Changing a nanobody against a DUF4296 domain-containing protein

The target is a DUF4296 domain-containing protein from Cyclobacteriaceae, and the binder is a nanobody; residues are numbered sequentially along each chain shown.

Target sequence: MKYLSIAIACLFGTFSCAKNNEAEGILSEDTMVNILVDIHLTEGFVQSLSIPYDSTKVLYPILEKRIFEKHGVPDSVYIKSLEFYLRDAAKMEYLYERTIDSLSVKEKEAQQNQQP

Starting nanobody sequence: QVQLVESGGGLVQAGGSLRLSCAASGNIFFLSIMGWYRQTPGSQRELVATIATTRKTNAGNTNYVDSVKGRFTISGDNAKNTVYLQMSSLKPEDTAVYYCNLGLRLLRSRPDLDYWGQGTQVTVSS

Here is the predicted structure of the unmutated complex.
Amino acid sequence: MKYLSIAIACLFGTFSCAKNNEAEGILSEDTMVNILVDIHLTEGFVQSLSIPYDSTKVLYPILEKRIFEKHGVPDSVYIKSLEFYLRDAAKMEYLYERTIDSLSVKEKEAQQNQQP
Amino acid sequence: QVQLVESGGGLVQAGGSLRLSCAASGNIFFLSIMGWYRQTPGSQRELVATIATTRKTNAGNTNYVDSVKGRFTISGDNAKNTVYLQMSSLKPEDTAVYYCNLGLRLLRSRPDLDYWGQGTQVTVSS
């Protein structure tokens, strides 16, 4: 029975939303935002180097690997999670608004520390 | 699915102006950074300008390649999911196919995760 299979998955669902949905291969919303922030900070850093676009193609894979290592997440899990959240436009928009808000705070802090 | 529709390209004399538009259709918009890239035959796409379409303070989140600063202006209408590139003081070197991008630039080593328009030709004659 299909309903019994669903009920068994729910009953044996020992995973917690607080422990990331890694058993299902989907990152939590908080983890997604933290990775998104780091990816955009990395893009800002690379742009500040004023190097040719072709050179950035070598640099980005190196830097993005470090982001995923920092968060303990394989890139394949991040990509799978991104595709999952993209199915819900309102959810993905909310995640990205959180990302932009966090980046705006960091931008203002950097301007305050700018030396004249 | 998101589709990007570019318009406004064409032929213009040096010193002239064009305004490009990119309208995002579908139920997903927002996600980040919209922008324009351009490409000439035999070269890779290069960034022209970007704007964060979801920020409340849009003026502080634009970026331009040096060669267009002071001549091109990117702007957005977030209610219409549309981004504009006002191109002024056009030079023959600006001749290219201009592509709209709606960024899921969440992996720069994976450009297939971004949405791209089909491109619009801009030709600047001397």

Both the structures and the verdicts on binding described here are computed predictions, not laboratory measurements.

The first trial makes one change to the starting nanobody, S to P at position 109, in the third binding loop (CDR3). The predicted effect of this change on binding, judged against the best design so far, called the working design, is a reduction, so the starting nanobody remains the working design. There, the binder's S109 rests against the target's P61 and hydrogen-bonds to E64. No reliable pose is predicted for the variant, so its contacts are unknown. A likely reason is that proline has no hydroxyl group with which to replace serine's polar contact.

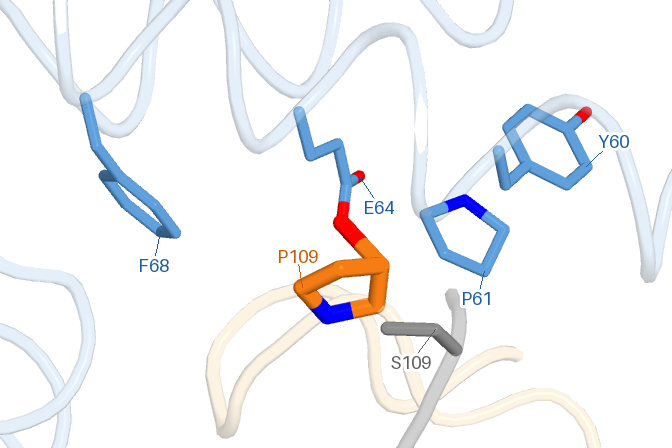
S to P at position 109, with the old side chain in gray, the new one in orange and the target's Y60, P61, E64 and F68 in blue. Here and below, any dashes link polar atoms that lie close in one sampled model; the description keeps to bonds found in a majority of the models.

The second trial turns to the first binding loop (CDR1), with F to L at position 30. Now, when it comes to this change, binding to the target is predicted to get worse, and the working design stands. The binder's F30 lies against A89 and E93 of the target. The variant's pose is too uncertain to show what leucine does instead. Leucine is greasy too, but it is smaller and lacks the aromatic ring, which may leave this patch less well covered.

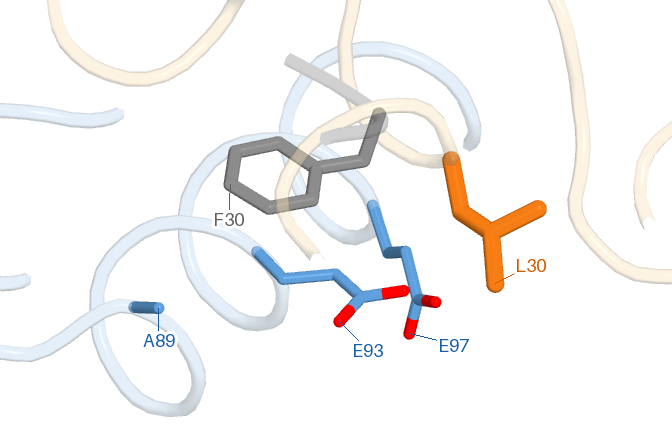
F to L at position 30, with the variant laid onto the earlier design's pose, near the target's A89, E93 and E97.

The third trial returns to CDR3 with S to A at position 109. Summary for this change: a predicted setback, and it is not carried forward. The serine being replaced still has its contact with the target's P61 and its hydrogen bond to E64, while the alanine variant has no dependable pose. Alanine is close to serine in size but has no hydroxyl, so the lost polarity is a plausible cause.

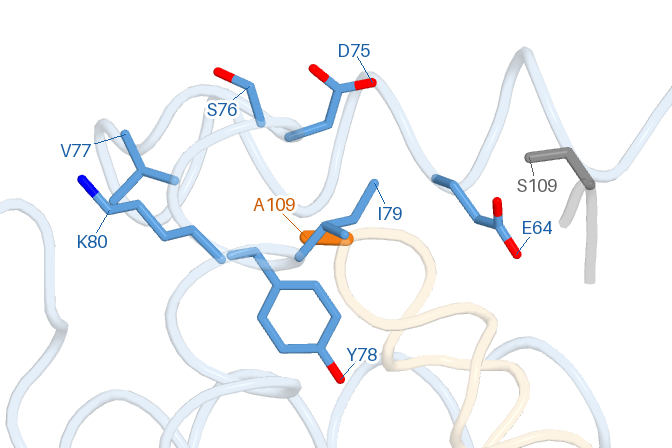
S to A at position 109, with the variant laid onto the earlier design's pose, near the target's E64, D75, S76, V77, Y78, I79 and K80.

The fourth trial makes the change L to G at position 104, also in CDR3. It is predicted to have almost no effect on binding, and the working design is kept. The binder's L104 packs against L86 of the target; glycine, with no side chain, makes no lasting contact. Elsewhere, the binder's T54 gains contact with I100 and its R105 with H40 and E43, while F30 loses A89. The new contacts may make up for the lost leucine.

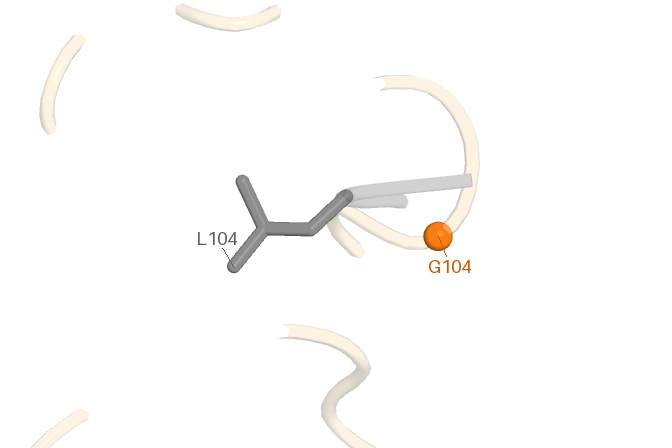
L to G at position 104, with the old binder laid onto the new pose and no target residue close enough to be drawn.

The fifth trial makes the change R to Y at position 110, further along CDR3. With tyrosine installed, the binder is expected to prove an inferior one, so arginine stays. In the working design R110 only grazes the target's I79, and the variant's pose cannot be trusted. So slight a contact does not explain the result. One possibility is that the loss of arginine's positive charge matters.

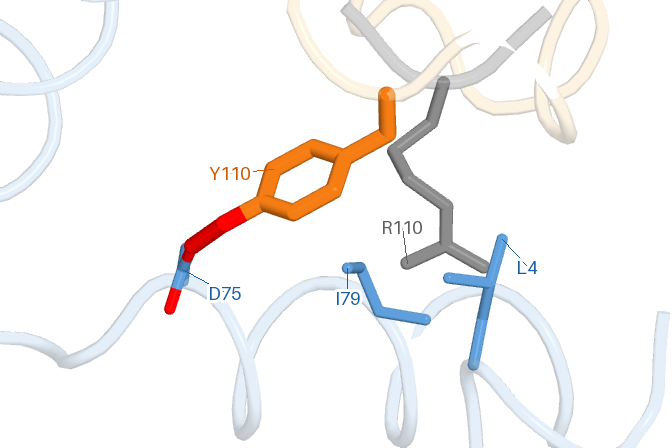
R to Y at position 110, near the target's L4, D75 and I79.

The sixth trial makes the change L to W at position 106, in the middle of CDR3. Carrying it, the binder is predicted to bind about as well as the working design, which is retained. L106 touches only L36 of the target. W106 reaches L36, L82 and M92, and its backbone hydrogen-bonds to Y78. The whole pose shifts, however: the binder's I28 gains L86 and R105 gains H40, but F30 loses A89. The larger side chain finds more surface, yet the shift may cost as much as it brings.

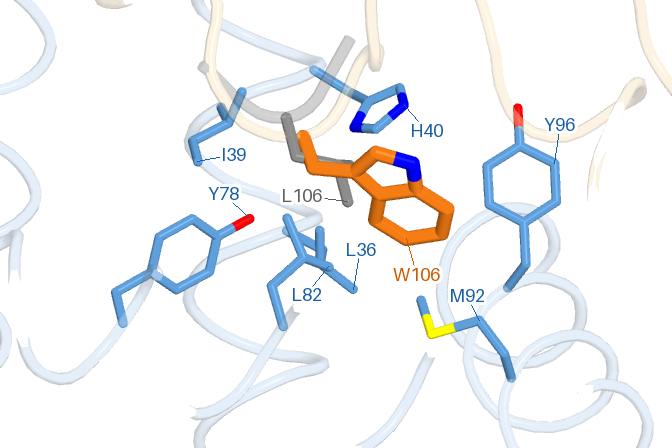
L to W at position 106, near the target's L36, I39, H40, Y78, L82, M92 and Y96.

The seventh trial combines four changes: L to I at position 31 in CDR1, T to S at position 54 in the second binding loop (CDR2), and R to Y at position 105 and L to Y at position 106 in CDR3. The predicted effect of the set on binding, judged against the working design, is an improvement, and all four are carried forward. L31 had packed on the target's M92 and Y96, but I31 holds no steady contact. S54 settles on Y96, which T54 had only brushed. R105 had no lasting contact, whereas Y105 packs on I79, L82 and E83, hydrogen-bonds to E83, and bonds to Y78 through its backbone. Y106 keeps L36 and adds H40 and Y96. F30 loses both A89 and E93. The two tyrosines bring most of the new contacts, perhaps because they combine an aromatic ring with a polar group, but the trial cannot divide the credit.

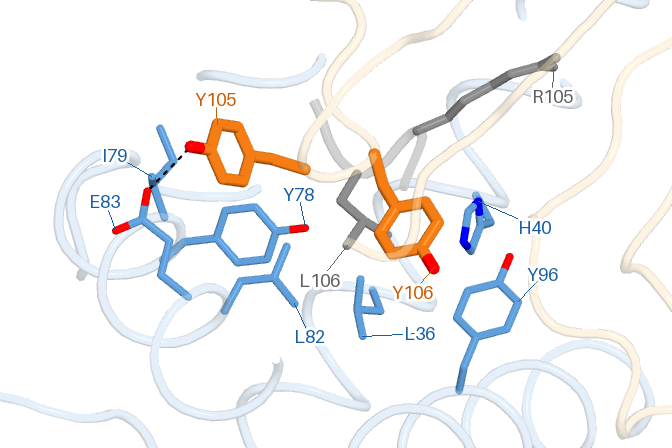
L to Y at position 106 and R to Y at position 105, near the target's L36, H40, Y78, I79, L82, E83 and Y96.

The eighth trial also combines four changes: T to L at position 50 and T to F at position 57 in CDR2, with L to W at position 107 and P to M at position 111 in CDR3. Now, when it comes to this set, binding to the target is predicted to get much worse, and none of it is kept. In the working design L107 packs on the target's F68, Y78 and I79, and T57 on I100; T50 and P111 have no steady contact. The variant's pose is unreliable. Tryptophan is much bulkier than leucine and may not fit where L107 sits, but any of the four could be to blame.

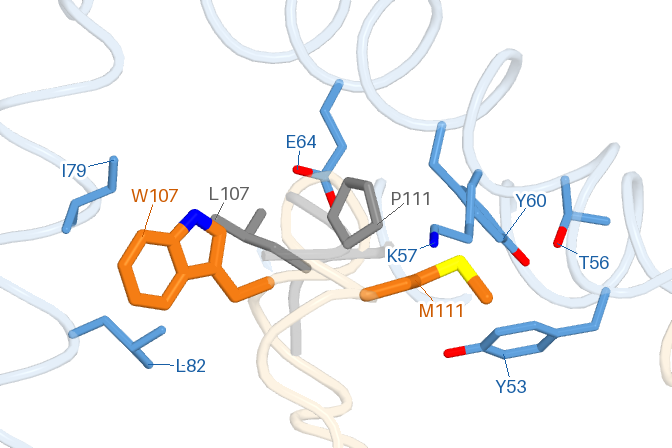
L to W at position 107 and P to M at position 111, near the target's Y53, T56, K57, Y60, E64, I79 and L82.

The ninth trial makes the changes I to L at position 31, K to R at position 56, T to G at position 57 and Y to A at position 106. Summary for the set: a predicted setback, and the working design is unchanged. L31 packs on the target's M92, E93 and Y96, where I31 held nothing steady. K56 had only skimmed E97, and R56 has no lasting contact. G57 loses I100. A106 just reaches I39, in place of Y106's contacts with L36, H40 and Y96. Nearby, Y105 loses its bonds to Y78 and E83 and its packing on I79. New contacts from Q44 to D54, T50 to Q47 and L104 to L82 do not make up the difference. Alanine's small size may be part of the reason, though the changes came together.

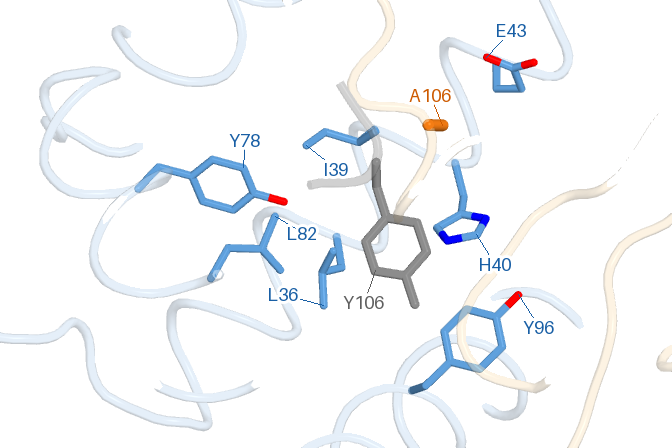
Y to A at position 106, near the target's L36, I39, H40, E43, Y78, L82 and Y96.

The tenth trial makes the change R to Y at position 108, in CDR3. It is predicted to weaken binding severely, and arginine is retained. The binder's R108 packs on E43 and Y60 of the target, forms a salt bridge with E43, and hydrogen-bonds to E64 through its backbone. The tyrosine variant has no trustworthy pose. Tyrosine is neutral, so it cannot replace the salt bridge, which is the likeliest reason for the loss.

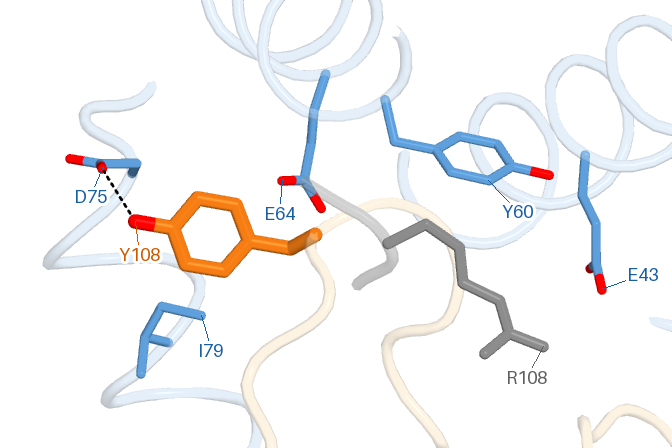
R to Y at position 108, near the target's E43, Y60, E64, D75 and I79.

The eleventh trial makes the change D to E at position 112, near the end of CDR3. With glutamate installed, the binder is expected to prove a far superior one, and the change is carried forward. Neither D112 nor E112 has a steady contact with the target. Elsewhere, the binder's I33 gains E43 and R55 gains A89. The two acids carry the same charge and differ only in length, and these contacts do not account for so large a gain.

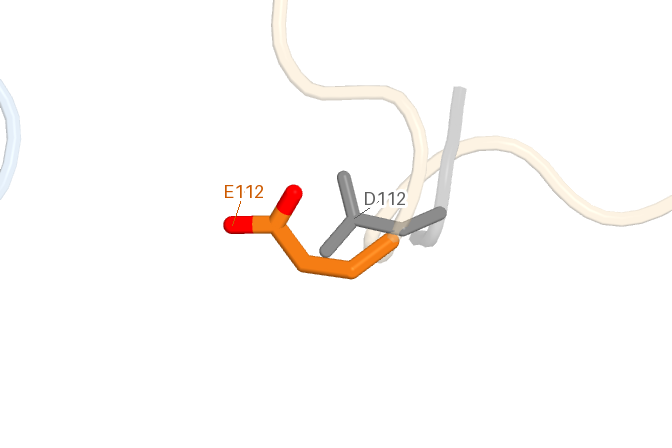
D to E at position 112, with no target residue close enough to be drawn.

The twelfth trial makes the change Y to V at position 106. Carrying it, the binder is predicted to bind worse than the working design, so tyrosine stays. Y106 packs on the target's L36, H40 and Y96; V106 keeps H40, picks up I39 and loses the other two. The binder's I31 gains L82 and R110 gains I79, without rescuing the result. Here the position is tested alone, and valine's smaller, non-aromatic side chain probably covers too little of the surface.

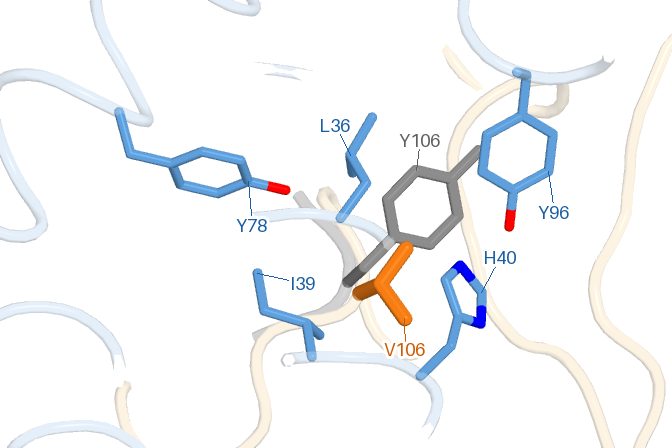
Y to V at position 106, near the target's L36, I39, H40, Y78 and Y96.

The thirteenth trial makes the change S to V at position 109. The predicted effect on binding, judged against the working design, is a large reduction, and serine is kept. S109 now packs on the target's Y60, P61 and E64, and hydrogen-bonds to E64 both through its backbone and through a separate bond. The valine variant's pose is unreliable. Valine is bulkier than serine and has no hydroxyl, so lost polarity again seems a fair explanation.

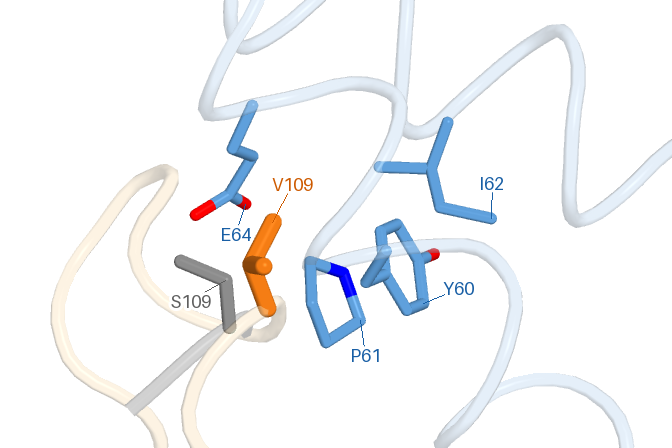
S to V at position 109, with the variant laid onto the earlier design's pose, near the target's Y60, P61, I62 and E64.

The fourteenth trial makes the change D to V at position 114, at the far end of CDR3. Now, when it comes to this change, binding to the target is predicted to get better, and valine is carried forward. D114 hydrogen-bonds to the target's Y53, and V114 makes no steady contact. Meanwhile the binder's L107 gains I39 and E64, and I31 gains L82, while F30 loses L86 and S109 loses Y60. The greasy contacts gained by L107 and I31 may outweigh the lost bond, but the contacts do not settle the matter.

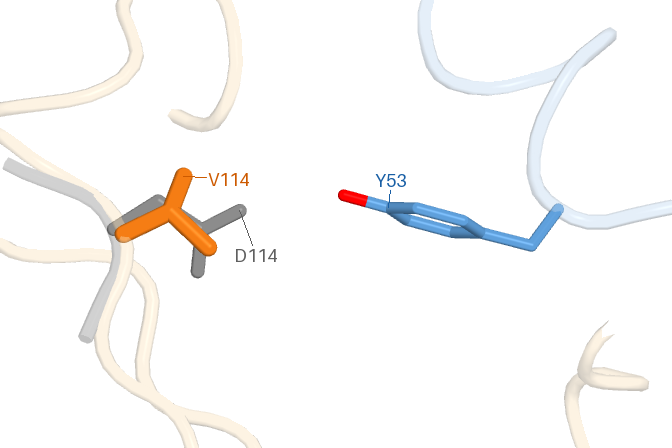
D to V at position 114, near the target's Y53.

The fifteenth trial makes the changes R to L at position 55 in CDR2, and Y to R at position 105, Y to A at position 106 and R to P at position 108 in CDR3. Summary for the set: a large predicted setback, and none of it is kept. The side chains replaced are all in contact with the target: R55 with A89 and E93; Y105 with Y78, I79, L82 and E83; Y106 with L36, H40, L82 and Y96; and R108 with E43, Y60 and E64. The variant has no dependable pose. Proline at 108 cannot form the salt bridge to E43, which probably contributes, but the shares cannot be separated.

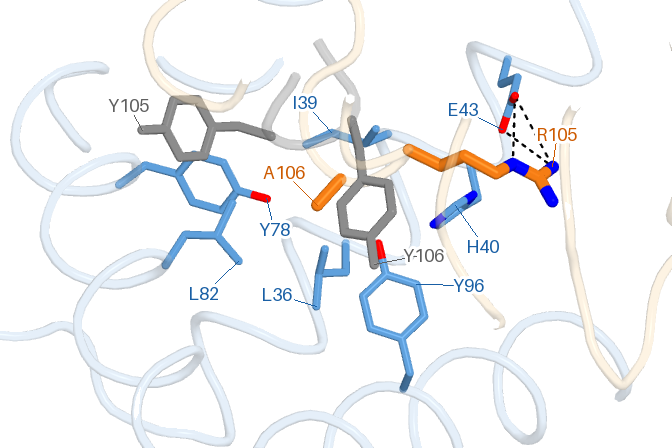
Y to A at position 106 and Y to R at position 105, near the target's L36, I39, H40, E43, Y78, L82 and Y96.

The overall best is therefore the design reached with V at position 114, which also carries I31, S54, Y105, Y106 and E112. It is predicted to bind far better than the starting nanobody.

Final nanobody sequence: QVQLVESGGGLVQAGGSLRLSCAASGNIFFISIMGWYRQTPGSQRELVATIATSRKTNAGNTNYVDSVKGRFTISGDNAKNTVYLQMSSLKPEDTAVYYCNLGLYYLRSRPELVYWGQGTQVTVSS

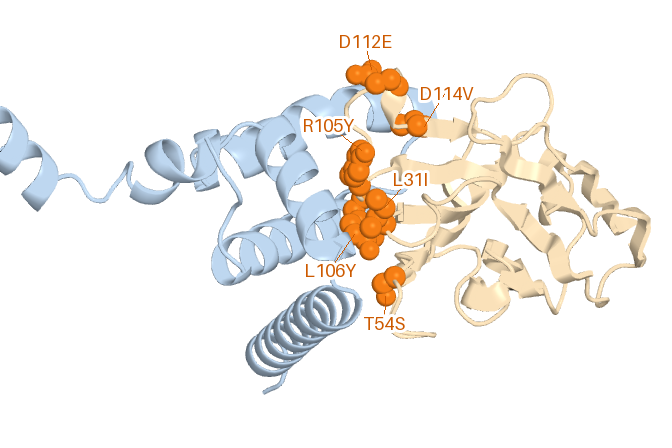
The whole final complex, with the target in pale blue, the binder in pale orange and the side chains that differ from the start as orange spheres.

What this target wants, as far as the predictions show, is a CDR3 that mixes charge, polarity and aromatic surface. At position 108 they favor arginine, whose positive charge pairs with the target's E43; tyrosine there costs a great deal. At 109 they favor serine, small and polar beside P61 and E64, since proline, alanine and valine all lose. At 106 they favor a large aromatic side chain over L36, H40, L82 and Y96: valine loses when tested alone, and alanine appears only in losing sets. Tyrosine at 105 suits the neighboring Y78, I79, L82 and E83, though it was only ever tested in company. Leucine at 107 fills a greasy site around I39, F68, Y78 and I79, and the case against tryptophan there is clouded by its companions.

Arginine is also favored at 110, where the final model pairs it with D75. Leucine at 30 is disfavored, although F30's own contacts come and go without tracking the predicted strength of binding. Position 104 tolerates even glycine, at least in the starting design. Glutamate at 112 and valine at 114 are favored for reasons the contacts do not make clear. The predictions advise against giving up the positive charge at 108 or 110, the small polar side chain at 109, or the aromatic ring at 106.